The target is a thioesterase domain-containing protein from Actinomadura.

Target sequence: MKTHLNQVRPRPGRSAGRMYKREGVTMQAQPPPAALCRIRVKPRHCDTQGMVHAIRYYEFFEDGFLEWLDWFAGGYAKIRADGVDLVVRANGCDYRGSARLDDTLAVEIAPTHAGRSSLSMSFTVRRGGEDGIIAIGYATYVAVADDGAVELPGRVRQMVGHLA

Starting binder: MKRYEGPMYIGKYDVEAEIDVYAEDGKLVFDVVALADEEVYEEIDDEEDEEYLMASFVQFAYSTAKEHGIEVPPDAEVIGRLQ

Here is the predicted structure of the unmutated complex.
């Protein structure tokens, strides 16, 4: 049987030959669940000199948070369908370098703290293939419904409850 | 050995997962099998997806332990398999 992850396959995805297997890892040595979002800098992100405007980094952080939700919490749409929104209570960015037109940025997103209704995320922006940090950001989100703050959705709690 | 089951999240997909909890060589082991169909396999296509997958196995194990009152020793291990 011929199998490849990125190719059309003639059979169901239950092949024992392609089962993901990981040797045992120590649970407490594992970092918090992180996501990586890649963004190519486009002309709309930039000033006339080709440098990324500071405010665009907050759009990059939002893209990263949505990517994290997609991977770890079923996606933003599923959370909204349950009558809950995740709204920003506070955010910020510490700029350490610059990005230019046609750079590919790697935005790493990881949770740093979780409370009953709140989730804090850290964002680290690097140029792809480089170790140097361009920006460090944060955001604290609060779960809300019609009548105010509510407990974080179970989808989110499953992934961040260890941090509380 | 005890066995638990529940939903586990991989990308946009909810999958059924089973987890066996047992002792081996003096360590508690959380042995997770996520039951995936072809769409899930096609979603996993680079090293970053493999890191996301391992994180999901680890967090599913923590969630299971919390739900069932299982204390997680510092040397506890997780094994993750996508089937």
């Amino acid at each position: 049987m011929k199998t490849h992850l990125n190719q059309v396959r003639p059979r169901p995805g239950r092949s024992a030959g392609r089962m993901y297997k990981r040797e045992g890892v120590t649970m407490q040595a594992q970092p918090p669940p992180a996501a990586l979002c890649r963004i190519r800098v486009k002309p709309r992100h930039c000033d006339t000199q080709g440098m990324v405007h500071a405010i665009r980094y907050y759009e990059f952080f939002e893209d990263g948070f949505l990517e994290w939700l997609d991977w770890f919490a079923g996606g933003y749409a599923k959370i909204r369908a349950d009558g809950v929104d995740l709204v920003v209570r506070a955010n910020g960015c510490d700029y350490r370098g610059s990005a230019r037109l046609d750079d590919t940025l790697a935005v790493e997103i990881a949770p740093t703290h979780a409370g009953r209704s709140s989730l804090s995320m850290s964002f680290t922006v690097r140029r792809g293939g480089e170790d140097g940090i361009i920006a460090i950001g944060y955001a604290t989100y609060v779960a809300v419904a019609d009548d105010g703050a509510v407990e974080l959705p179970g989808r989110v709690r499953q992934m961040v409850g260890h941090l509380a | 050995m005890k066995r638990y089951e529940g939903p586990m999240y991989i990308g946009k997909y909810d999958v059924e997962a089973e987890i066996d909890v047992y002792a081996e060589d003096g360590k508690l082991v959380f042995d997770v099998v996520a039951l995936a169909d072809e769409e899930v396999y096609e979603e996993i296509d680079d090293e970053e997806d493999e890191e996301y997958l391992m994180a999901s196995f680890v967090q599913f194990a923590y969630s299971t332990a919390k739900e069932h009152g299982i204390e997680v020793p510092p040397d506890a291990e997780v094994i993750g398999r996508l089937q």

Every structure and binding verdict here comes from computation, not from measurement.

What does F30Q/D37S/M54E do to the starting binder? Its F30 rests on the target's M27, M54 lies against the target's R22 and V25, and D37 has no steady partner. Predicted binding is much weaker, with no reliable pose, so the starting design remains the current lead. Making two nonpolar contacts polar may be costly, though the edits cannot be judged separately.

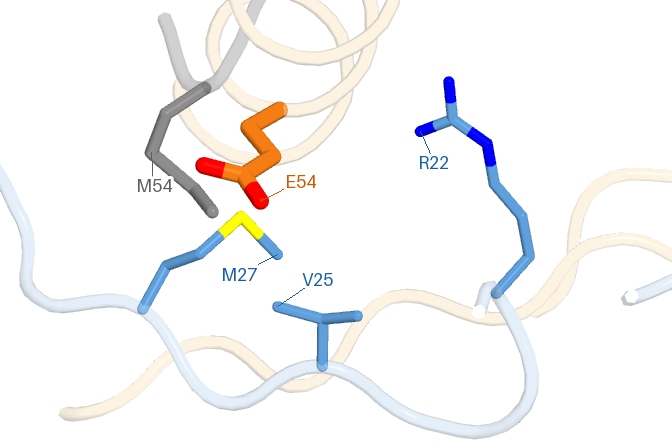
M54E near the target's R22, V25 and M27, with the old side chain gray, the new one orange and target residues blue. Dashes in these pictures mark polar contacts in a single prediction; the discussion ignores those that don't recur across predictions.

How does I44V/E48I fare? The binder's I44, in its first helix, grazes the target's L5, while loop residue E48 holds no lasting contact. Predicted binding falls sharply, and no convincing complex forms. Such sparse contacts do not explain the loss.

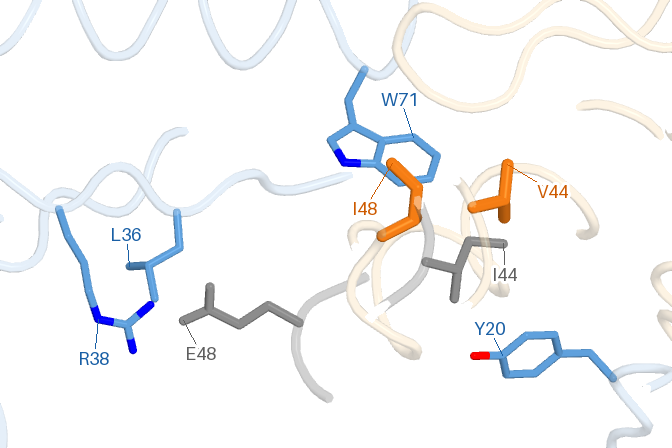
I44V/E48I laid onto the earlier pose, with the target's Y20, L36, R38 and W71.

What about S56L? This serine in the binder's second helix only brushes the target's M159. Predicted binding is stronger, and the variant becomes the current lead. L56 packs against the target's F72 and M159, probably because leucine can cover a greasy patch that serine hardly reaches. The pose shifts too: the binder's K12 gains a backbone hydrogen bond to the target's K78, and its Y41 leaves the target's R18.

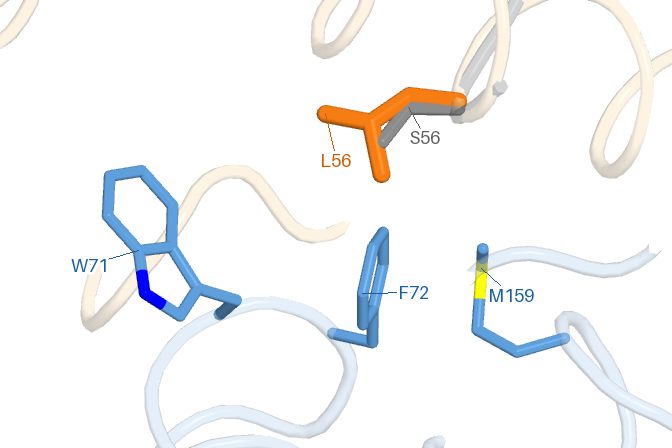
S56L beside the target's W71, F72 and M159.

Where does E50D/P73D/L82Y take the lead? The binder's E50 now has no steady contact, loop residue P73 skims the target's Q28, and L82, in the fourth strand, skims the target's M19. The result is far weaker predicted binding and no dependable pose. Losing a rigid proline or enlarging a strand residue could matter, but the light contacts single out neither.

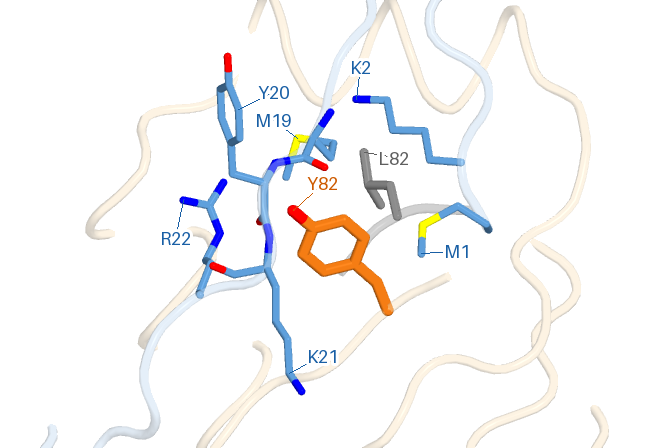
L82Y laid onto the earlier pose, near the target's M19, Y20, K21 and R22.

What happens with M54I alone? The methionine, in the binder's second helix, sits against the target's V25. Predicted binding is much weaker. In a shifted pose, I54 only grazes the target's Y20, V25 and Q30. Other binder residues pick up packing on the target's R18 and Y20, but V72 loses its backbone hydrogen bond to the target's Q28. Isoleucine branches close to the backbone, which may suit this helical site poorly.

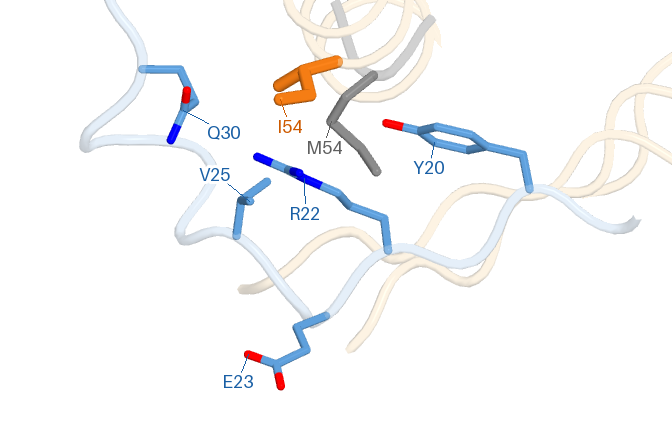
M54I among the target's Y20, R22, V25 and Q30.

How does the binder respond to V72E? This loop valine packs against the target's M27 and bonds through its backbone to the target's Q28. Predicted binding drops steeply, leaving no trustworthy pose. The likely reason is that glutamate brings a charge into the nonpolar cluster around that methionine, where shedding water is expensive.

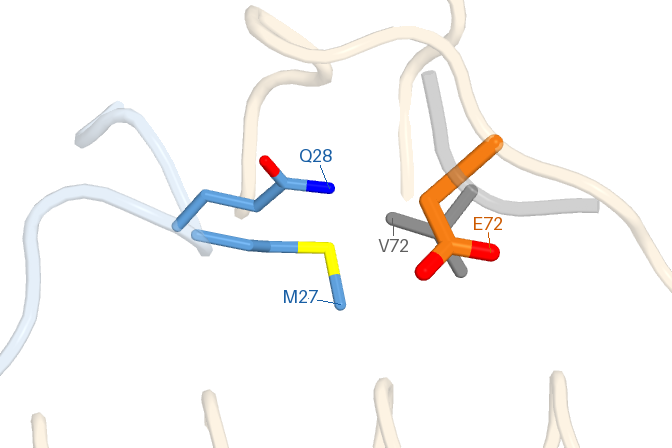
V72E laid onto the earlier pose, beside the target's M27 and Q28.

What comes of K12R/M54N/K66Q? The binder's K12 makes a backbone hydrogen bond to the target's K78, M54 leans on the target's V25, and K66 bonds to the backbone of the target's G161. Predicted binding is stronger, and all three edits enter the current lead. R12 and N54 keep their predecessors' contacts, while Q66 merely brushes the target's G161 and H162. The pose moves, and the binder's V72 loses its bond to the target's Q28. These contacts offer no clear reason for the gain.

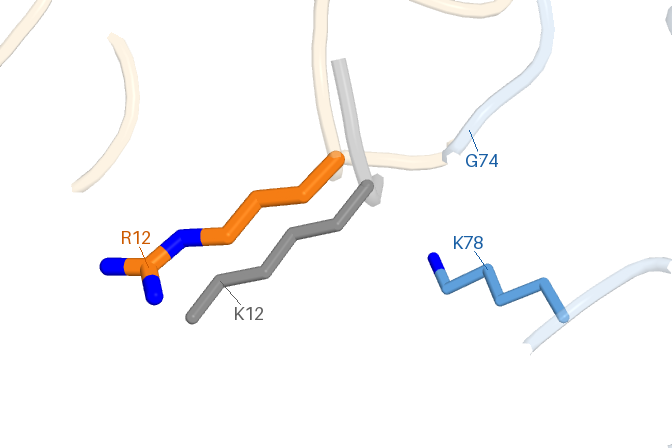
K12R near the target's G74 and K78.

What is the effect of E42L/D49E/L53M? The binder's E42 has no regular partner, D49 forms a salt bridge with the target's R9, and L53 lightly touches the target's R22. This variant has much weaker predicted binding and no settled pose. A longer acid might misplace the salt bridge, but either helix edit could also be responsible.

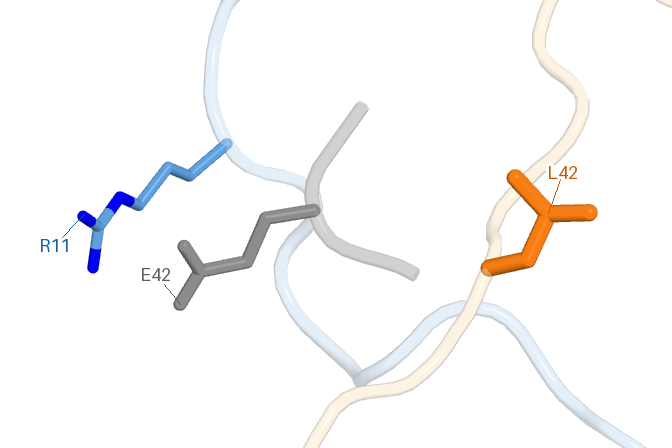
E42L laid onto the earlier pose, with the target's R11.

Does E47H change the picture? The glutamate, in the binder's first helix, makes only glancing contact with the target's Y20. Predicted binding is weaker, so the lead stands. H47 packs against the target's W71, but as the pose shifts, the binder's D14 loses a salt bridge to the target's K78, and L56 and Q59 come off the target's F72 and P33. Those losses plausibly outweigh the new ring contact.

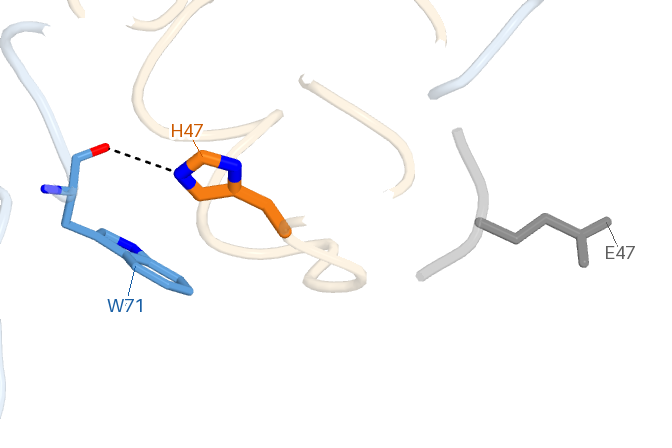
E47H beside the target's W71, with the old binder laid onto the new pose.

And E47H/Q66K together? In the lead, E47 grazes the target's Y20, and Q66 grazes the target's G161 and H162. This round, predicted binding is stronger, and the pair joins the current lead. H47 packs on the target's W71 and hydrogen-bonds to its backbone, while the restored K66 bonds to the backbone of the target's L163. The binder resettles, trading bonds with the target's G74 and K78 for contacts from its Y9 and G11 to the target's G154, R155 and Q158. Only Q66K separates this variant from the previous one, so lysine helps when H47 is present, perhaps by reaching a backbone oxygen that glutamine misses.

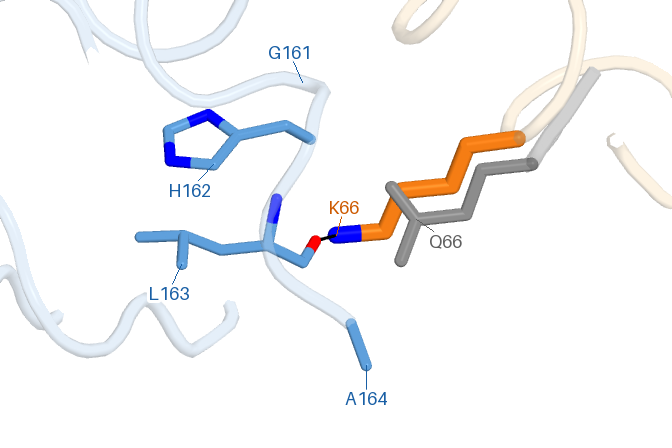
Q66K alongside the target's G161, H162, L163 and A164.

What follows from Y41Q/E48S/F60T? The binder's Y41 lies on the target's R18 and Y20 and bonds to that arginine's backbone. F60 rests against the target's Q158, and E48 has no stable contact. Predicted binding weakens greatly, and no credible pose emerges. Removing two aromatic rings probably sacrifices broad packing surfaces, though their separate costs are unknown.

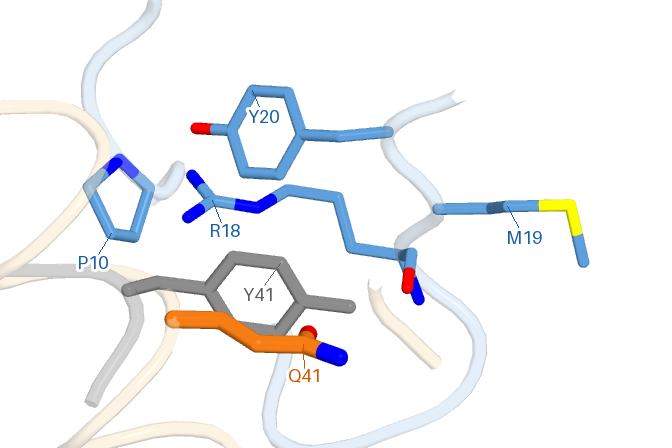
Y41Q laid onto the earlier pose, near the target's R18, M19 and Y20.

How about Y13W/E51M/L53E? The binder's Y13 and E51 just reach the target's R155 and Q30, respectively, while L53 packs against the target's R22. Much weaker predicted binding follows, without a reliable pose. Glutamate could in principle pair with that arginine, but leucine may serve better against its hydrocarbon stem. The other two edits leave the cause open.

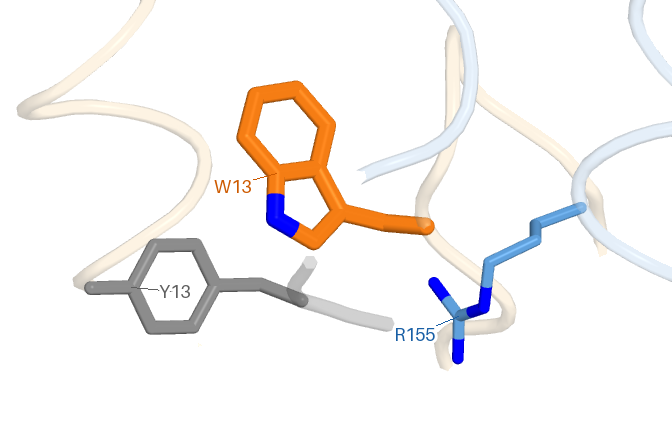
Y13W laid onto the earlier pose, next to the target's R155.

What does P74N/V78Y bring? The binder's P74 skims the target's T26 and Q28. V78, in the fourth strand, pairs backbone to backbone with the target's V25 and packs on the target's M27. Predicted binding is far weaker, and the placement becomes uncertain. Tyrosine may crowd the methionine, or the loop may need its proline.

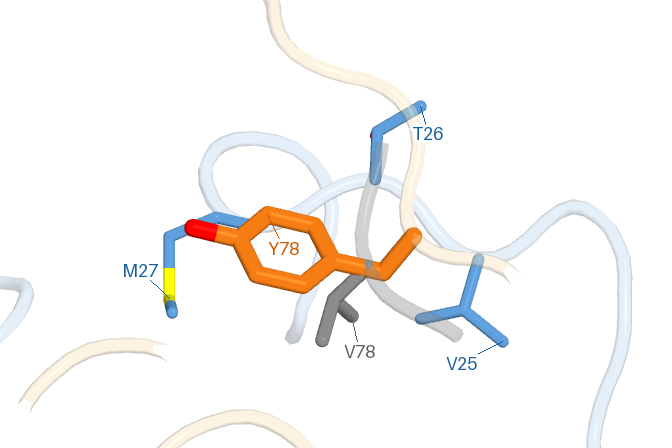
V78Y with the target's V25, T26 and M27.

How does I44F/K66N/L82V compare? The binder's I44 has no steady contact, K66 bonds to the backbone of the target's L163, and L82 both packs on the target's Y20 and pairs with its backbone. There is a large fall in predicted binding, with no clear pose. The shorter side chains at 66 and 82 may fall short of their partners, while phenylalanine could disturb the binder's own packing.

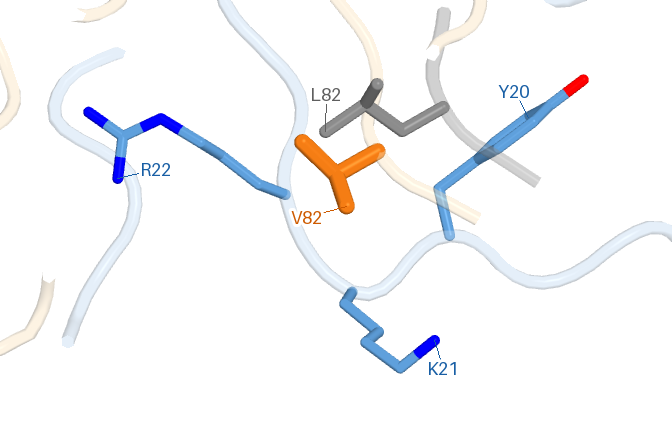
L82V near the target's Y20, K21 and R22.

What happens with N54E/G80Y? Both binder residues hydrogen-bond to the target's R22, N54 from the second helix and G80 backbone to backbone from the fourth strand. Predicted binding is about the same, and the lead is kept. E54 forms a salt bridge with that arginine, and Y80 packs on it while keeping the backbone bond. The binder's E77 also gains packing on the target's G24, but L53 leaves the arginine and Y62 loses its bond to the target's Q28. Gains and losses appear to cancel.

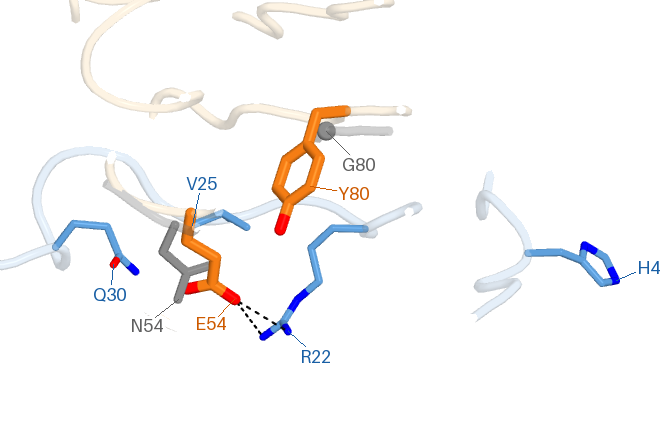
N54E/G80Y around the target's R22, V25 and Q30.

What does H47V do? The binder's histidine packs on the target's W71 and hydrogen-bonds to its backbone. Predicted binding comes out much weaker. V47 still touches the tryptophan, but its side chain cannot hydrogen-bond. In the altered pose, the binder's Y52 bonds to that backbone instead, G11 swaps the target's R155 for G74, and D49 and L53 lose packing. A branched, nonpolar residue seems a poorer fit here than either histidine or the original glutamate.

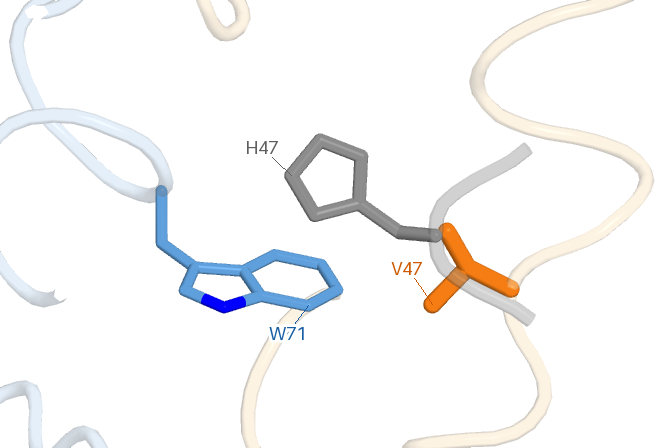
H47V against the target's W71.

Where does Y41A lead? This tyrosine in the binder's first helix covers the target's R18 and Y20 and bonds to the arginine's backbone. Predicted binding is far weaker, and no firm pose remains. Alanine offers neither the ring nor the hydroxyl, so this lone edit suggests the tyrosine is an anchor, consistent with the earlier round containing Y41Q.

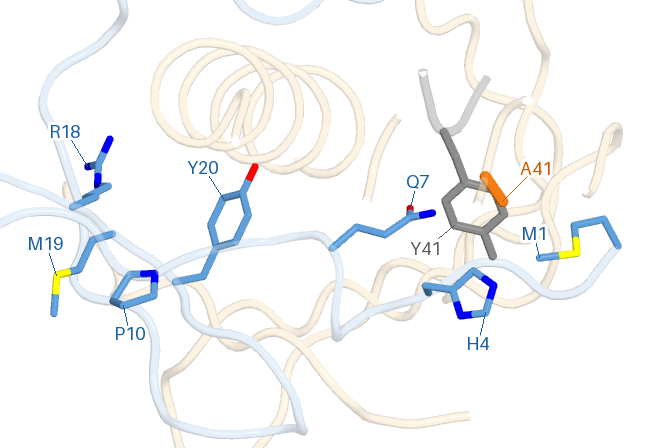
Y41A laid onto the earlier pose, with the target's R18, M19 and Y20.

What is the result of F60L/Y62A? In the binder's second helix, F60 meets the target's Q158, while Y62 packs on the target's M27, G161 and H162 and bonds to the backbone of the target's Q28. Predicted binding declines steeply, with no convincing pose. Y62A removes the wider set of contacts and is the likelier cause, but it is not tested alone.

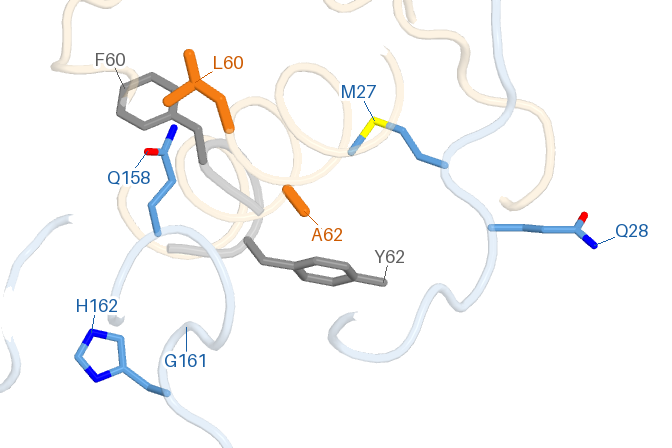
F60L/Y62A laid onto the earlier pose, among the target's M27, Q28, Q158, G161 and H162.

The best design overall is the lead formed by E47H/Q66K. It differs from the start by K12R/E47H/M54N/S56L, with position 66 back to lysine. Its predicted binding is much stronger than the starting binder's, and its interface is modelled with confidence.

Final binder: MKRYEGPMYIGRYDVEAEIDVYAEDGKLVFDVVALADEEVYEEIDDHEDEEYLNALFVQFAYSTAKEHGIEVPPDAEVIGRLQ

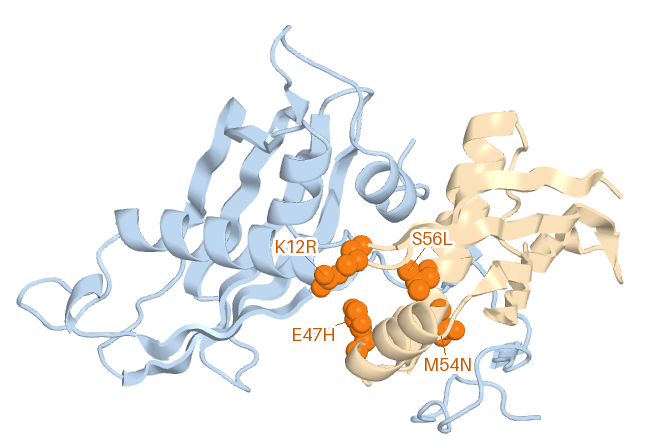
The final complex, with the target pale blue, the binder pale orange and side chains that differ from the start as orange spheres.

So what does this target want? The predictions favor a binder whose A76, V78, G80 and L82 pair backbone to backbone along the target's Y20 to M27. They favor nonpolar and aromatic side chains around the target's M27, supplied by the binder's F30, V58, A61, Y62, V72 and V78, and a tyrosine at binder position 41 against the target's R18 and Y20.

Elsewhere, the models prefer the binder's H47 at the target's W71, provided it comes with K66 reaching the target's L163 backbone. Leucine is favored over serine at binder position 56, although its packing on the target's F72 and M159 does not persist in the final pose. There, the binder's Y52 covers the target's W71 and F72, Q59 bonds to the target's G161 and H162, and Y9 and F60 meet the target's Q158. Binder position 54 accepts polar side chains facing the target's R22.

The clearest things to avoid, by these predictions, are glutamate at binder position 72, alanine at 41, isoleucine at 54 and valine at 47. Shrinking the binder's F60 or Y62 and enlarging its V78 also look risky, though that evidence comes only from combined edits.